Researcher: The target is a DUF488 domain-containing protein from Leptospira, possibly just one domain of it: MKVYTSYFANVRKLPEHIVPISIARYARYWKGQKYFPLAPDADTLKMPLEEYTDRFLTKLSKLSVETVILELGILSEGKDFALLCYEKPGDFCHRRLVAEWIEEKTGIKIEEYKAEKQEETKQPNLL

The starting binder is a 64-residue minibinder: MMENLSAEDLADIVKDFGVPFRDANGKEYDGKVMEAIYKSGDKEAVKIARAGFISWVMEDDENQ

Backbone model:
């Protein structure tokens, strides 16, 4: 089971075996899997970046990473999955905070999903 | 943050998920409208569309 990050505008490019799971607070149009424990709270979204980051990391610190991984695996039905929010690679997004938190706690490497042909062009999704 | 959502990505979301929305002035945005706005390069139209999308997506009681 591999874990990725991606964004809503990239979902049509994901392979069929990667289950997209939204971790955005607001995605009314999204009818697929959703996991709100990893979404920023509504008031967190209103904060400047430093306070946003502090509040979101505090939220993550109260979660059991083992429970989170179990619940995400249930949503993905044991397949690979991608955690979605809005921002393009390279822009700040809470999905990178989540990826770093999971990696720190479990050693699971979580990368932004990228197409094979990116190495033939400009820097692909450098952060 | 949705406020940094590019015009291209907004147009892709509306087209890919088939989701028309309305701005504060009552204008409806579907995939054809969003593609036209994106291709026009009209930055003011993009700002209006993005603000309408953000407002619309935040109003759904069942979305969260």
């Amino acid at each position: 089971m591999k874990v990725y990050t991606s964004y809503f505008a990239n979902v049509r490019k994901l392979p069929e075996h990667i289950v997209p799971i939204s971790i955005a607070r607001y995605a009314r149009y999204w009818k697929g899997q959703k996991y709100f424990p990893l979404a920023p709270d509504a008031d967190t979204l209103k904060m400047p970046l430093e306070e946003y980051t502090d509040r979101f990391l505090t939220k993550l610190s109260k979660l059991s990473v083992e429970t989170v991984i179990l619940e995400l695996g249930i949503l993905s039905e044991g397949k690979d999955f991608a955690l979605l929010c809005y921002e393009k690679p390279g822009d700040f997004c809470h999905r990178r905070l989540v990826a770093e938190w999971i990696e720190e706690k479990t050693g699971i490497k979580i990368e932004e999903y990228k197409a094979e042909k990116q190495e033939e062009t400009k820097q692909p999704n450098l952060l | 943050m949705m406020e940094n959502l590019s015009a291209e990505d907004l147009a892709d979301i509306v087209k890919d998920f088939g989701v028309p929305f309305r701005d504060a002035n009552g204008k409806e945005y579907d995939g054809k409208v969003m593609e036209a706005i994106y291709k026009s390069g009209d930055k003011e139209a993009v700002k209006i569309a993005r603000a309408g999308f953000i407002s619309w997506v935040m109003e759904d009681d069942e979305n969260q």

Where does it sit?

Modeller: All structures and binding effects here are computed, not measured. The binder's first and third helices cover the target's Phe8, Ala9, Val11, Tyr26, Tyr29, Trp30 and Tyr86, a hydrophobic patch flanked by Arg12, Arg28 and Lys88. Mutations are always in the binder, and each variant is compared with the reference, the best design so far.

Researcher: Asp9, in helix 1, touches target Ala9 and forms a salt bridge with Lys88, while Asp60 has no steady partner. What about Asp9 to Glu with Asp60 to Asn?

Modeller: The variant is expected to be a weaker binder, and its placement is uncertain. Longer Glu may fit the salt bridge poorly, but either mutation could be responsible.

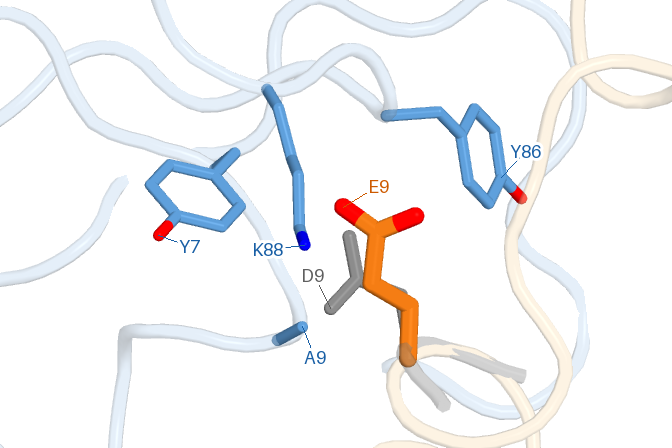
Asp9 to Glu near target Ala9 and Lys88, with the old side chain gray, the new one orange and target residues blue. Dashes in these pictures mark polar contacts in a single prediction; the text follows the consensus of the predictions, so the two can differ.

Researcher: In helix 3, Phe53 lies against target Tyr29 and Tyr86, and Glu59 grazes Arg28. Suppose we take Phe53 to Tyr and Glu59 to Asp?

Modeller: The modelled interface deteriorates sharply, with no reliable pose. The added hydroxyl may be hard to accommodate between the target's rings.

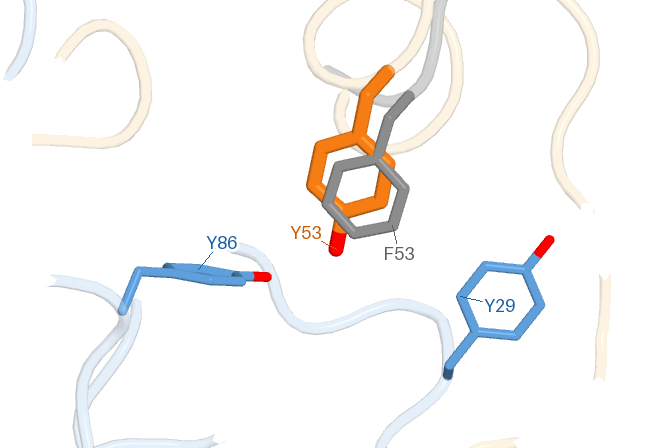
Phe53 to Tyr beside target Tyr29 and Tyr86.

Researcher: Asp16, in helix 1, forms a salt bridge with target Arg12. And if Asp16 to Ser accompanies Glu59 to Asp?

Modeller: That is predicted to be harmless, with no real gain. The binder shifts: Ser16 hydrogen-bonds to the backbone of target Phe8, and Asp59 gains a salt bridge and a backbone hydrogen bond with Arg28. These may offset the lost bridge and reduced packing on Tyr29. Asp59 being tolerated here casts suspicion on Tyr53 in the previous variant.

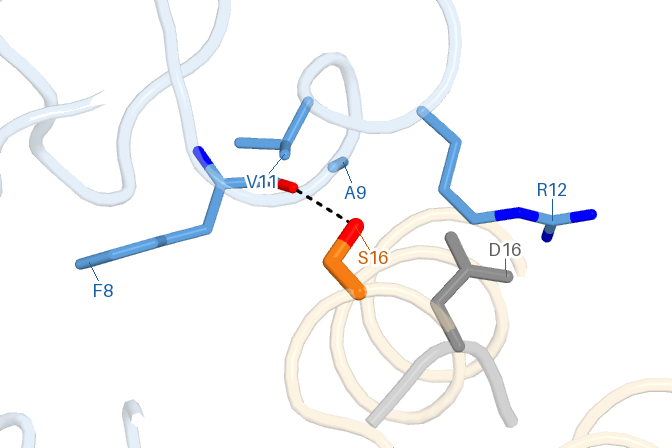
Asp16 to Ser near target Phe8 and Arg12.

Researcher: What about Glu59 to Leu, at that marginal contact with target Arg28?

Modeller: Predicted binding is essentially unchanged. Leu59 finds no steady partner, and binder Met2 slips off target Tyr26. Position 59 seems permissive, and the starting design remains the reference.

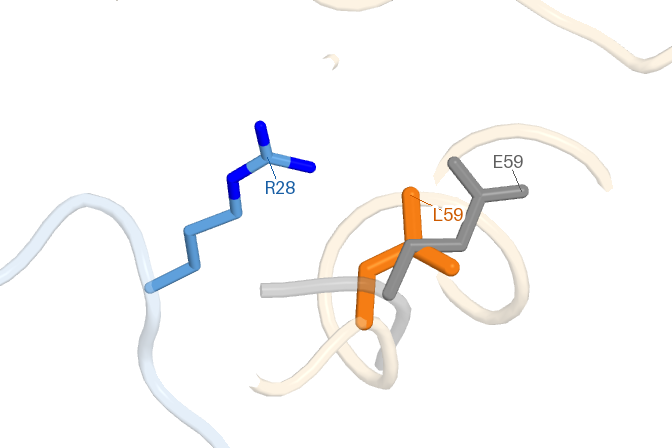
Glu59 to Leu near target Arg28.

Researcher: Take Asp16 to Glu, at the Arg12 bridge, with Asn63 to Ser, which only brushes target Arg28.

Modeller: The pair is expected to hurt, and no dependable pose emerges. Keeping the charge may not suffice when the reach changes, though Ser63 could also matter.

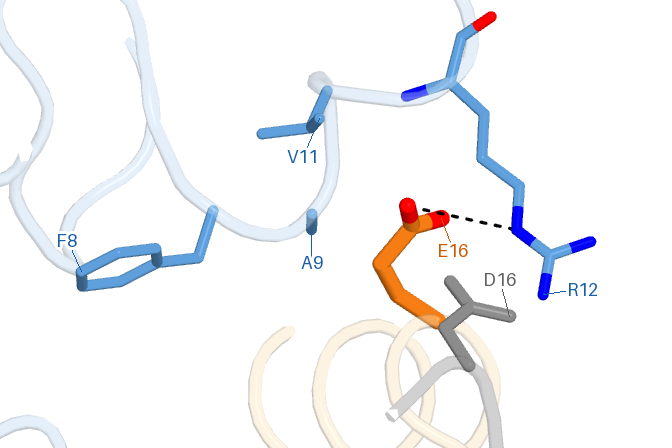
Asp16 to Glu near target Phe8 and Arg12.

Researcher: Phe17, in helix 1, contacts target Val11, Tyr29 and Trp30. How does Phe17 to Val fare with Asp9 to Ser, at the Lys88 bridge?

Modeller: It is predicted to weaken binding greatly, leaving the pose unresolved. Removing both a large ring and a charge plausibly costs two anchors.

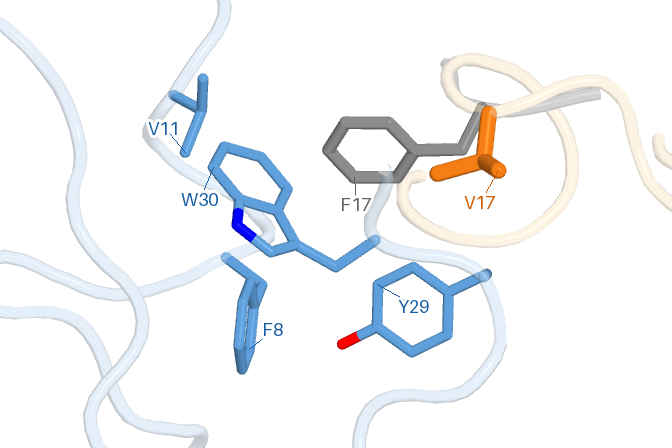
Phe17 to Val, overlaid on the earlier design's pose, near target Val11, Tyr29 and Trp30.

Researcher: And Phe53 to Tyr, against the two target tyrosines, combined with Asp60 to Lys, which starts without a partner?

Modeller: This is expected to be a much weaker binder, with no trustworthy placement. Tyr53 is common to two large losses, which implicates it without isolating it.

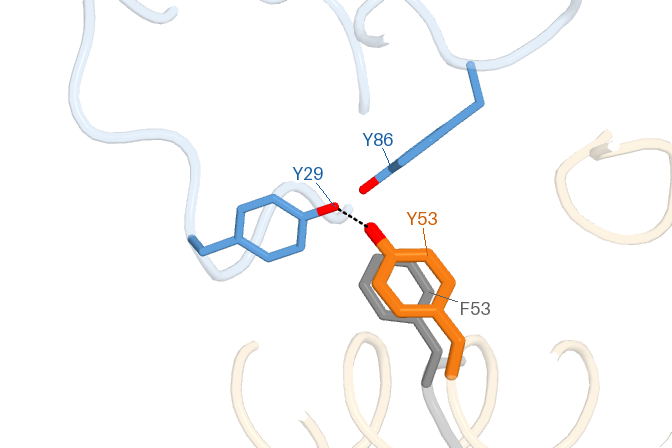
Phe53 to Tyr with target Tyr29 and Tyr86.

Researcher: Met58, also in helix 3, rests on target Tyr26. What follows from Met58 to Phe with Phe53 to Val?

Modeller: The modelled interface deteriorates badly, and the binder has no clear position. Val may leave a gap by Tyr29, or a rigid ring at 58 may crowd Tyr26.

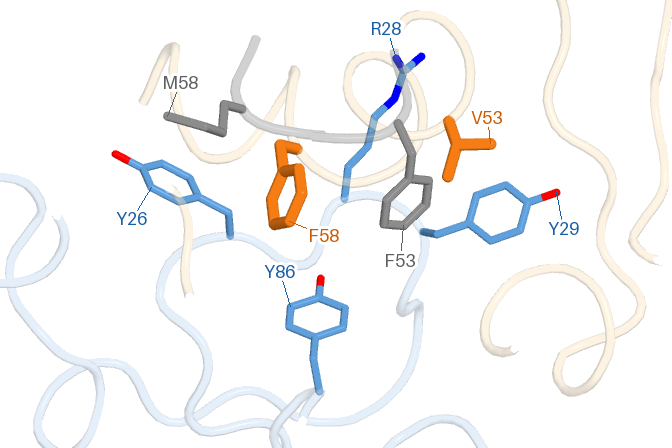
Met58 to Phe and Phe53 to Val among target Tyr26, Tyr29 and Tyr86.

Researcher: In helix 1, Ile13 nestles among target Phe8, Ala9, Tyr29 and Tyr86, while Asp12 skims Ala9. Consider Ile13 to Leu with Asp12 to Glu.

Modeller: They are predicted to be harmful, and the pose is uncertain. Leu matches Ile in size but branches differently, which may matter in such an enclosed spot. Glu12's share is unknown.

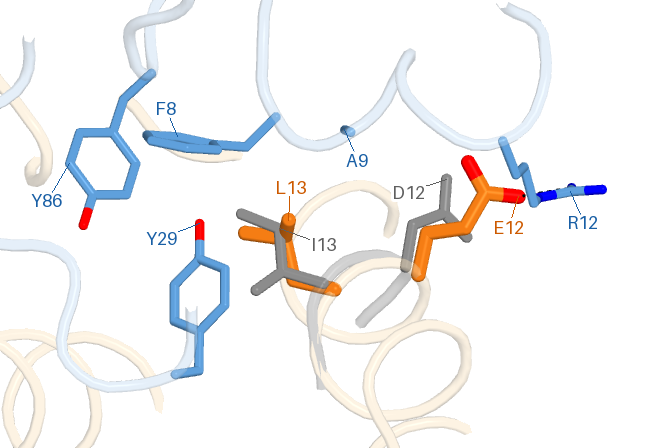
Ile13 to Leu and Asp12 to Glu near target Phe8, Ala9, Tyr29 and Tyr86.

Researcher: Both Ile13 and Phe53 touch target Tyr29 and Tyr86. What about Ile13 to Phe with Phe53 to Lys?

Modeller: That is expected to hurt severely, with no settled pose. Extra bulk and a new charge could each disrupt this hydrophobic cluster.

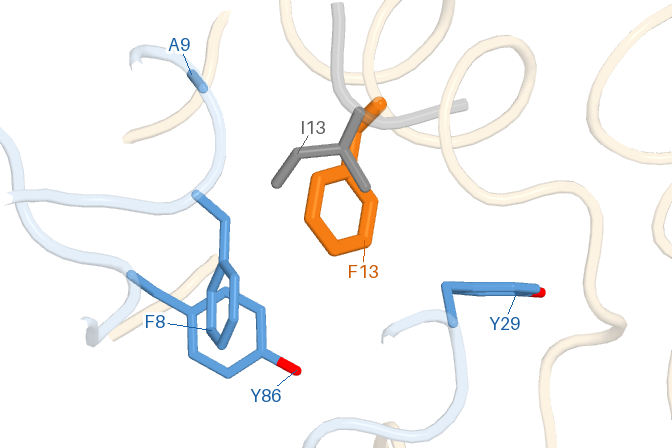
Ile13 to Phe among target Phe8, Ala9, Tyr29 and Tyr86.

Researcher: Now Asp12 to Ile, at the edge of target Ala9, with Glu62 to Leu, a helix 3 position without steady contacts?

Modeller: The modelled interface improves, and this becomes the reference. Ile12 packs against Ala9, while Leu62 stays unengaged. A nonpolar side chain probably suits alanine's methyl group better than a carboxylate, although the two mutations are not separated.

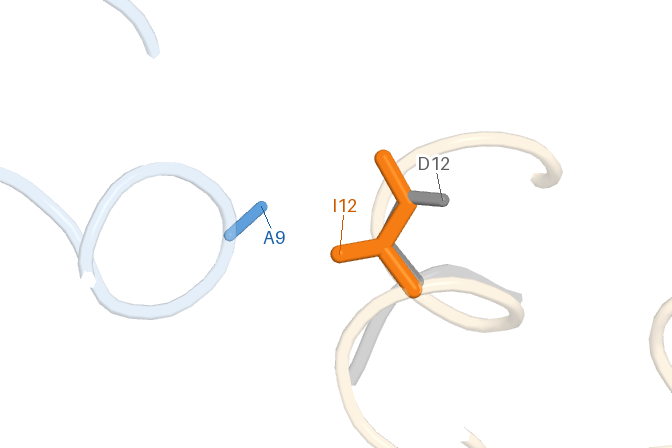
Asp12 to Ile beside target Ala9.

Researcher: In the N-terminal loop, Met1 makes a backbone hydrogen bond to target Glu87, and Ser6 hardly reaches Lys88. What do Met1 to Gln and Ser6 to Asp do?

Modeller: Together they are predicted to strengthen binding, and both are kept. Gln1 retains the hydrogen bond, and Asp6 adds a salt bridge to Lys88. A second acid by that lysine is an appealing explanation, but Gln1 may contribute too.

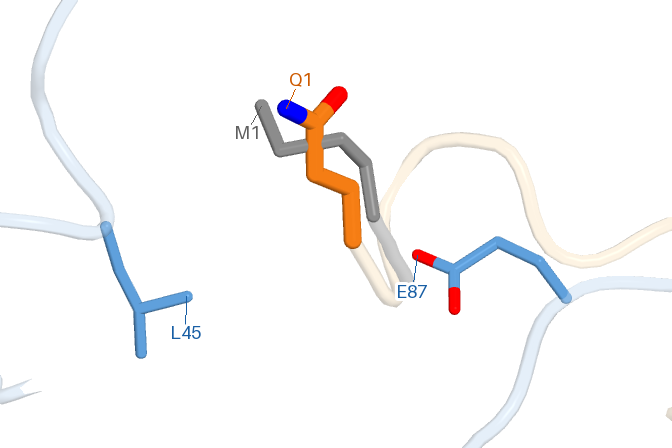
Met1 to Gln near target Leu45 and Glu87.

Researcher: Pro20, in the loop after helix 1, has no steady target contact. And Pro20 to Lys?

Modeller: It is expected to help, and joins the reference. The contacts don't explain why: Lys20 has no steady partner either, and binder Asp16 loses packing on target Arg12 while keeping its salt bridge.

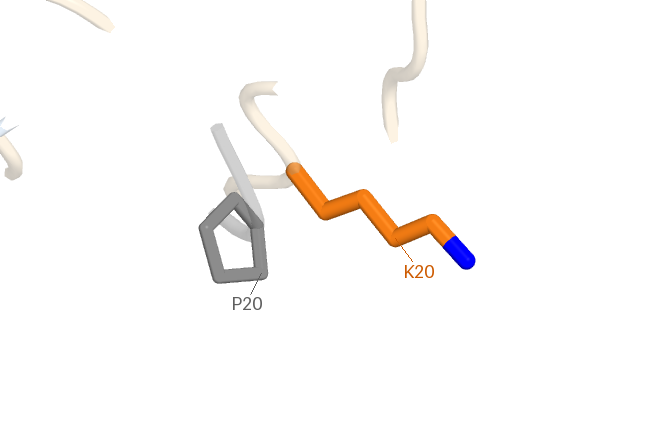
Pro20 to Lys, with no target residue close enough to draw.

Researcher: Met2, in the N-terminal loop, spans target Tyr26 and Tyr86. Suppose Met2 to Ile comes with Asp16 to Asn, at the Arg12 bridge?

Modeller: The variant is expected to be a far weaker binder. Ile2 reaches only Tyr86. Asn16 touches Arg12 and makes a backbone hydrogen bond with it, but has no charge to pair. Binder Phe17 also loses target Phe8 and Val11, so several losses probably add up.

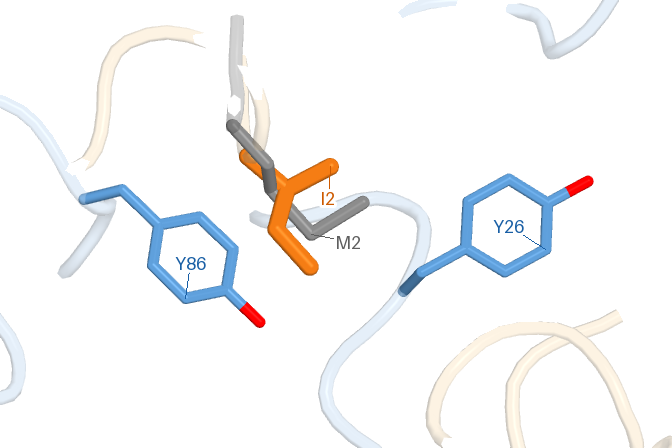
Met2 to Ile beside target Tyr26 and Tyr86.

Researcher: Gln1 now only grazes target Leu45, Tyr52 and Glu87. What about Gln1 to Ile with Asp16 to Leu, again at the Arg12 bridge?

Modeller: That is predicted to be very harmful. Ile1 packs on target Leu45, and Leu16 on Phe8, Val11 and Trp30. However, the Arg12 bridge goes, as does one between binder Glu8 and target Lys88, and Ile13 and Phe17 each lose a partner. The new hydrophobic contacts may come at the expense of better ones.

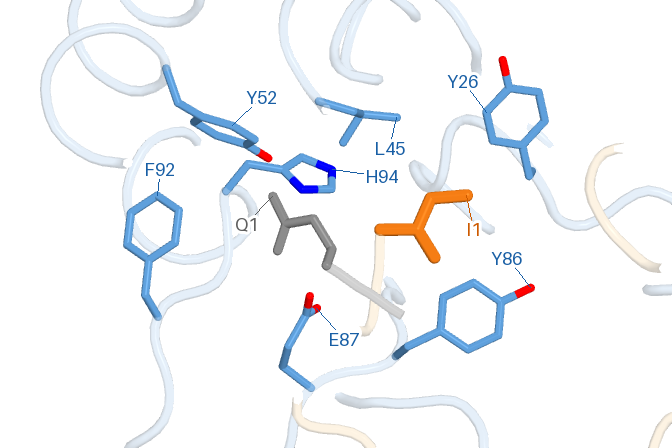
Gln1 to Ile near target Leu45, Tyr52 and Glu87.

Researcher: And Ile13 to Phe alone, amid target Phe8, Ala9, Tyr29 and Tyr86?

Modeller: It is predicted to weaken binding drastically, with no credible pose. This time the mutation is isolated, and the ring is probably too large for the space.

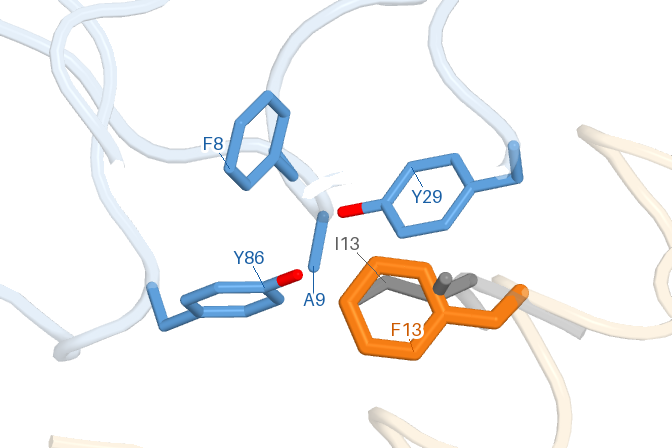
Ile13 to Phe surrounded by target Phe8, Ala9, Tyr29 and Tyr86.

Researcher: What about taking Gln1 to Met again, where it brushes target Leu45, Tyr52 and Glu87?

Modeller: The reversal is expected to hurt. Met1 makes the backbone hydrogen bond to Glu87, but binder Glu8 loses its bridge to Lys88. Gln thus seems to matter in its own right, perhaps indirectly.

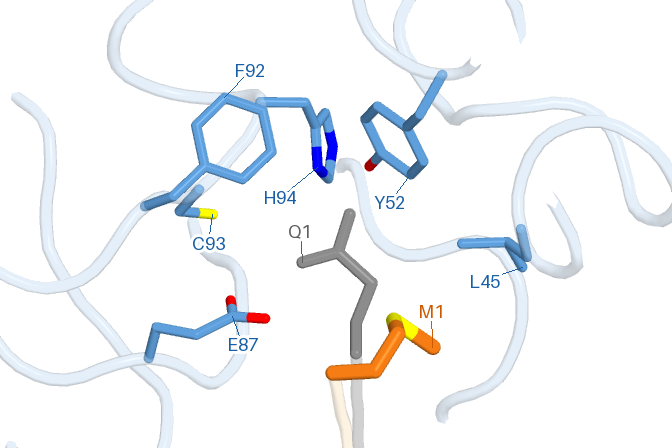
Gln1 to Met near target Leu45, Tyr52 and Glu87.

Researcher: Phe17 now touches target Phe8, Val11, Tyr29 and Trp30. How does Phe17 to Met compare?

Modeller: The modelled interface deteriorates greatly. Met17 keeps only Tyr29 and Trp30, binder Val57 loses target Ala27 and Arg28, and the Glu8 bridge breaks. A broad, flat ring seems to fill this spot as a flexible chain cannot.

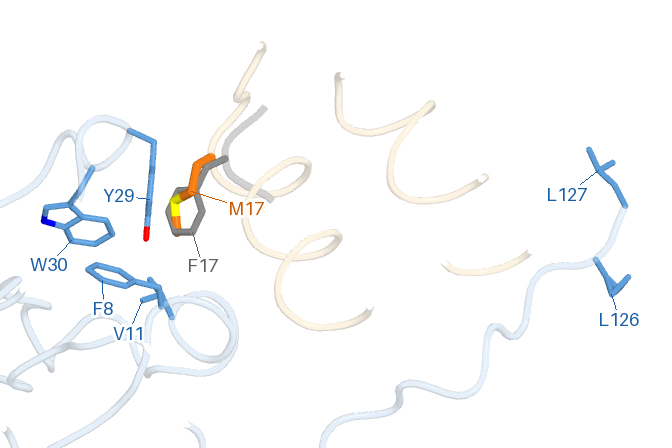
Phe17 to Met among target Phe8, Val11, Tyr29 and Trp30.

Researcher: And Met2 to Leu, between target Tyr26 and Tyr86, with Asp16 to Ala, at the Arg12 bridge?

Modeller: This is expected to be a much weaker binder. Leu2 misses Tyr26, Ala16 touches Arg12 without charge pairing, and the Glu8 bridge and Phe17's contact with target Phe8 disappear. Methionine's reach and aspartate's charge may both count.

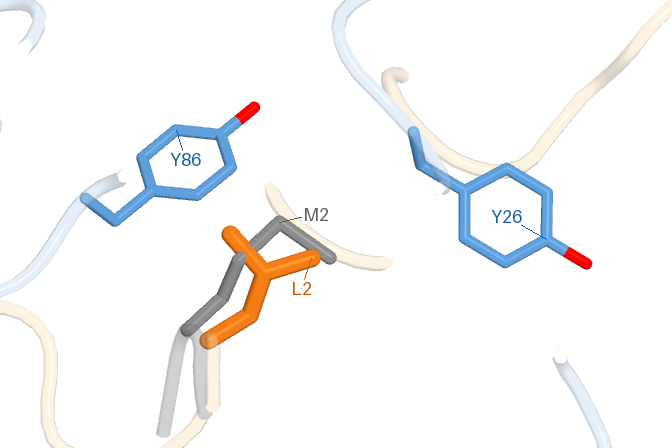
Met2 to Leu beside target Tyr26 and Tyr86.

Researcher: Which design comes out best?

Modeller: The one carrying Met1 to Gln, Ser6 to Asp, Asp12 to Ile, Pro20 to Lys and Glu62 to Leu. It is expected to be a far stronger binder than the start, with a confidently modelled interface: QMENLDAEDLAIIVKDFGVKFRDANGKEYDGKVMEAIYKSGDKEAVKIARAGFISWVMEDDLNQ

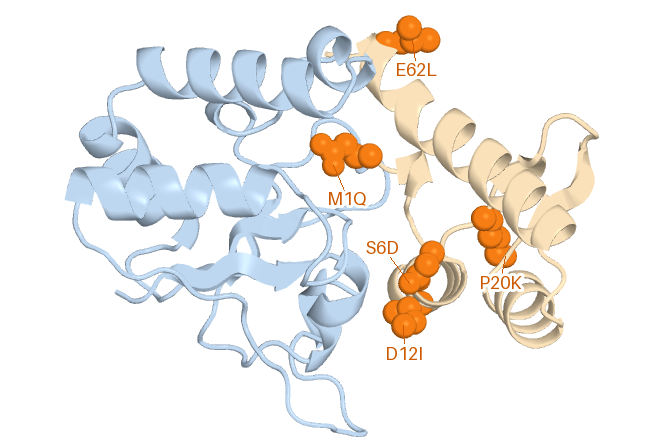
The final complex, with the target pale blue, the binder pale orange and side chains that differ from the start as orange spheres.

Researcher: So what does this target want from a binder?

Modeller: The predictions favor a closely fitted hydrophobic centre with acidic edges. The clearest preferences are Ile13 and Phe17 against the target's Phe8 and Tyr29. Phe53 on Tyr29 and Met2 across Tyr26 and Tyr86 also look worth keeping, though they only change alongside other mutations. Binder Trp56 and Val57 cover target Arg28 and Tyr29, but are never varied.

Around that centre, the predictions favor nonpolar Ile12 on target Ala9, Gln at position 1, and acids at 6, 8 and 9 facing Lys88. Asp16 facing Arg12 is the safest choice, although Ser is tolerated with Asp59 in a shifted pose. Position 59 is forgiving, and Lys20 is favored for unclear reasons. Avoid extra bulk at 13, smaller side chains at 17, polar groups at 53, and trading salt bridges for hydrophobic contacts.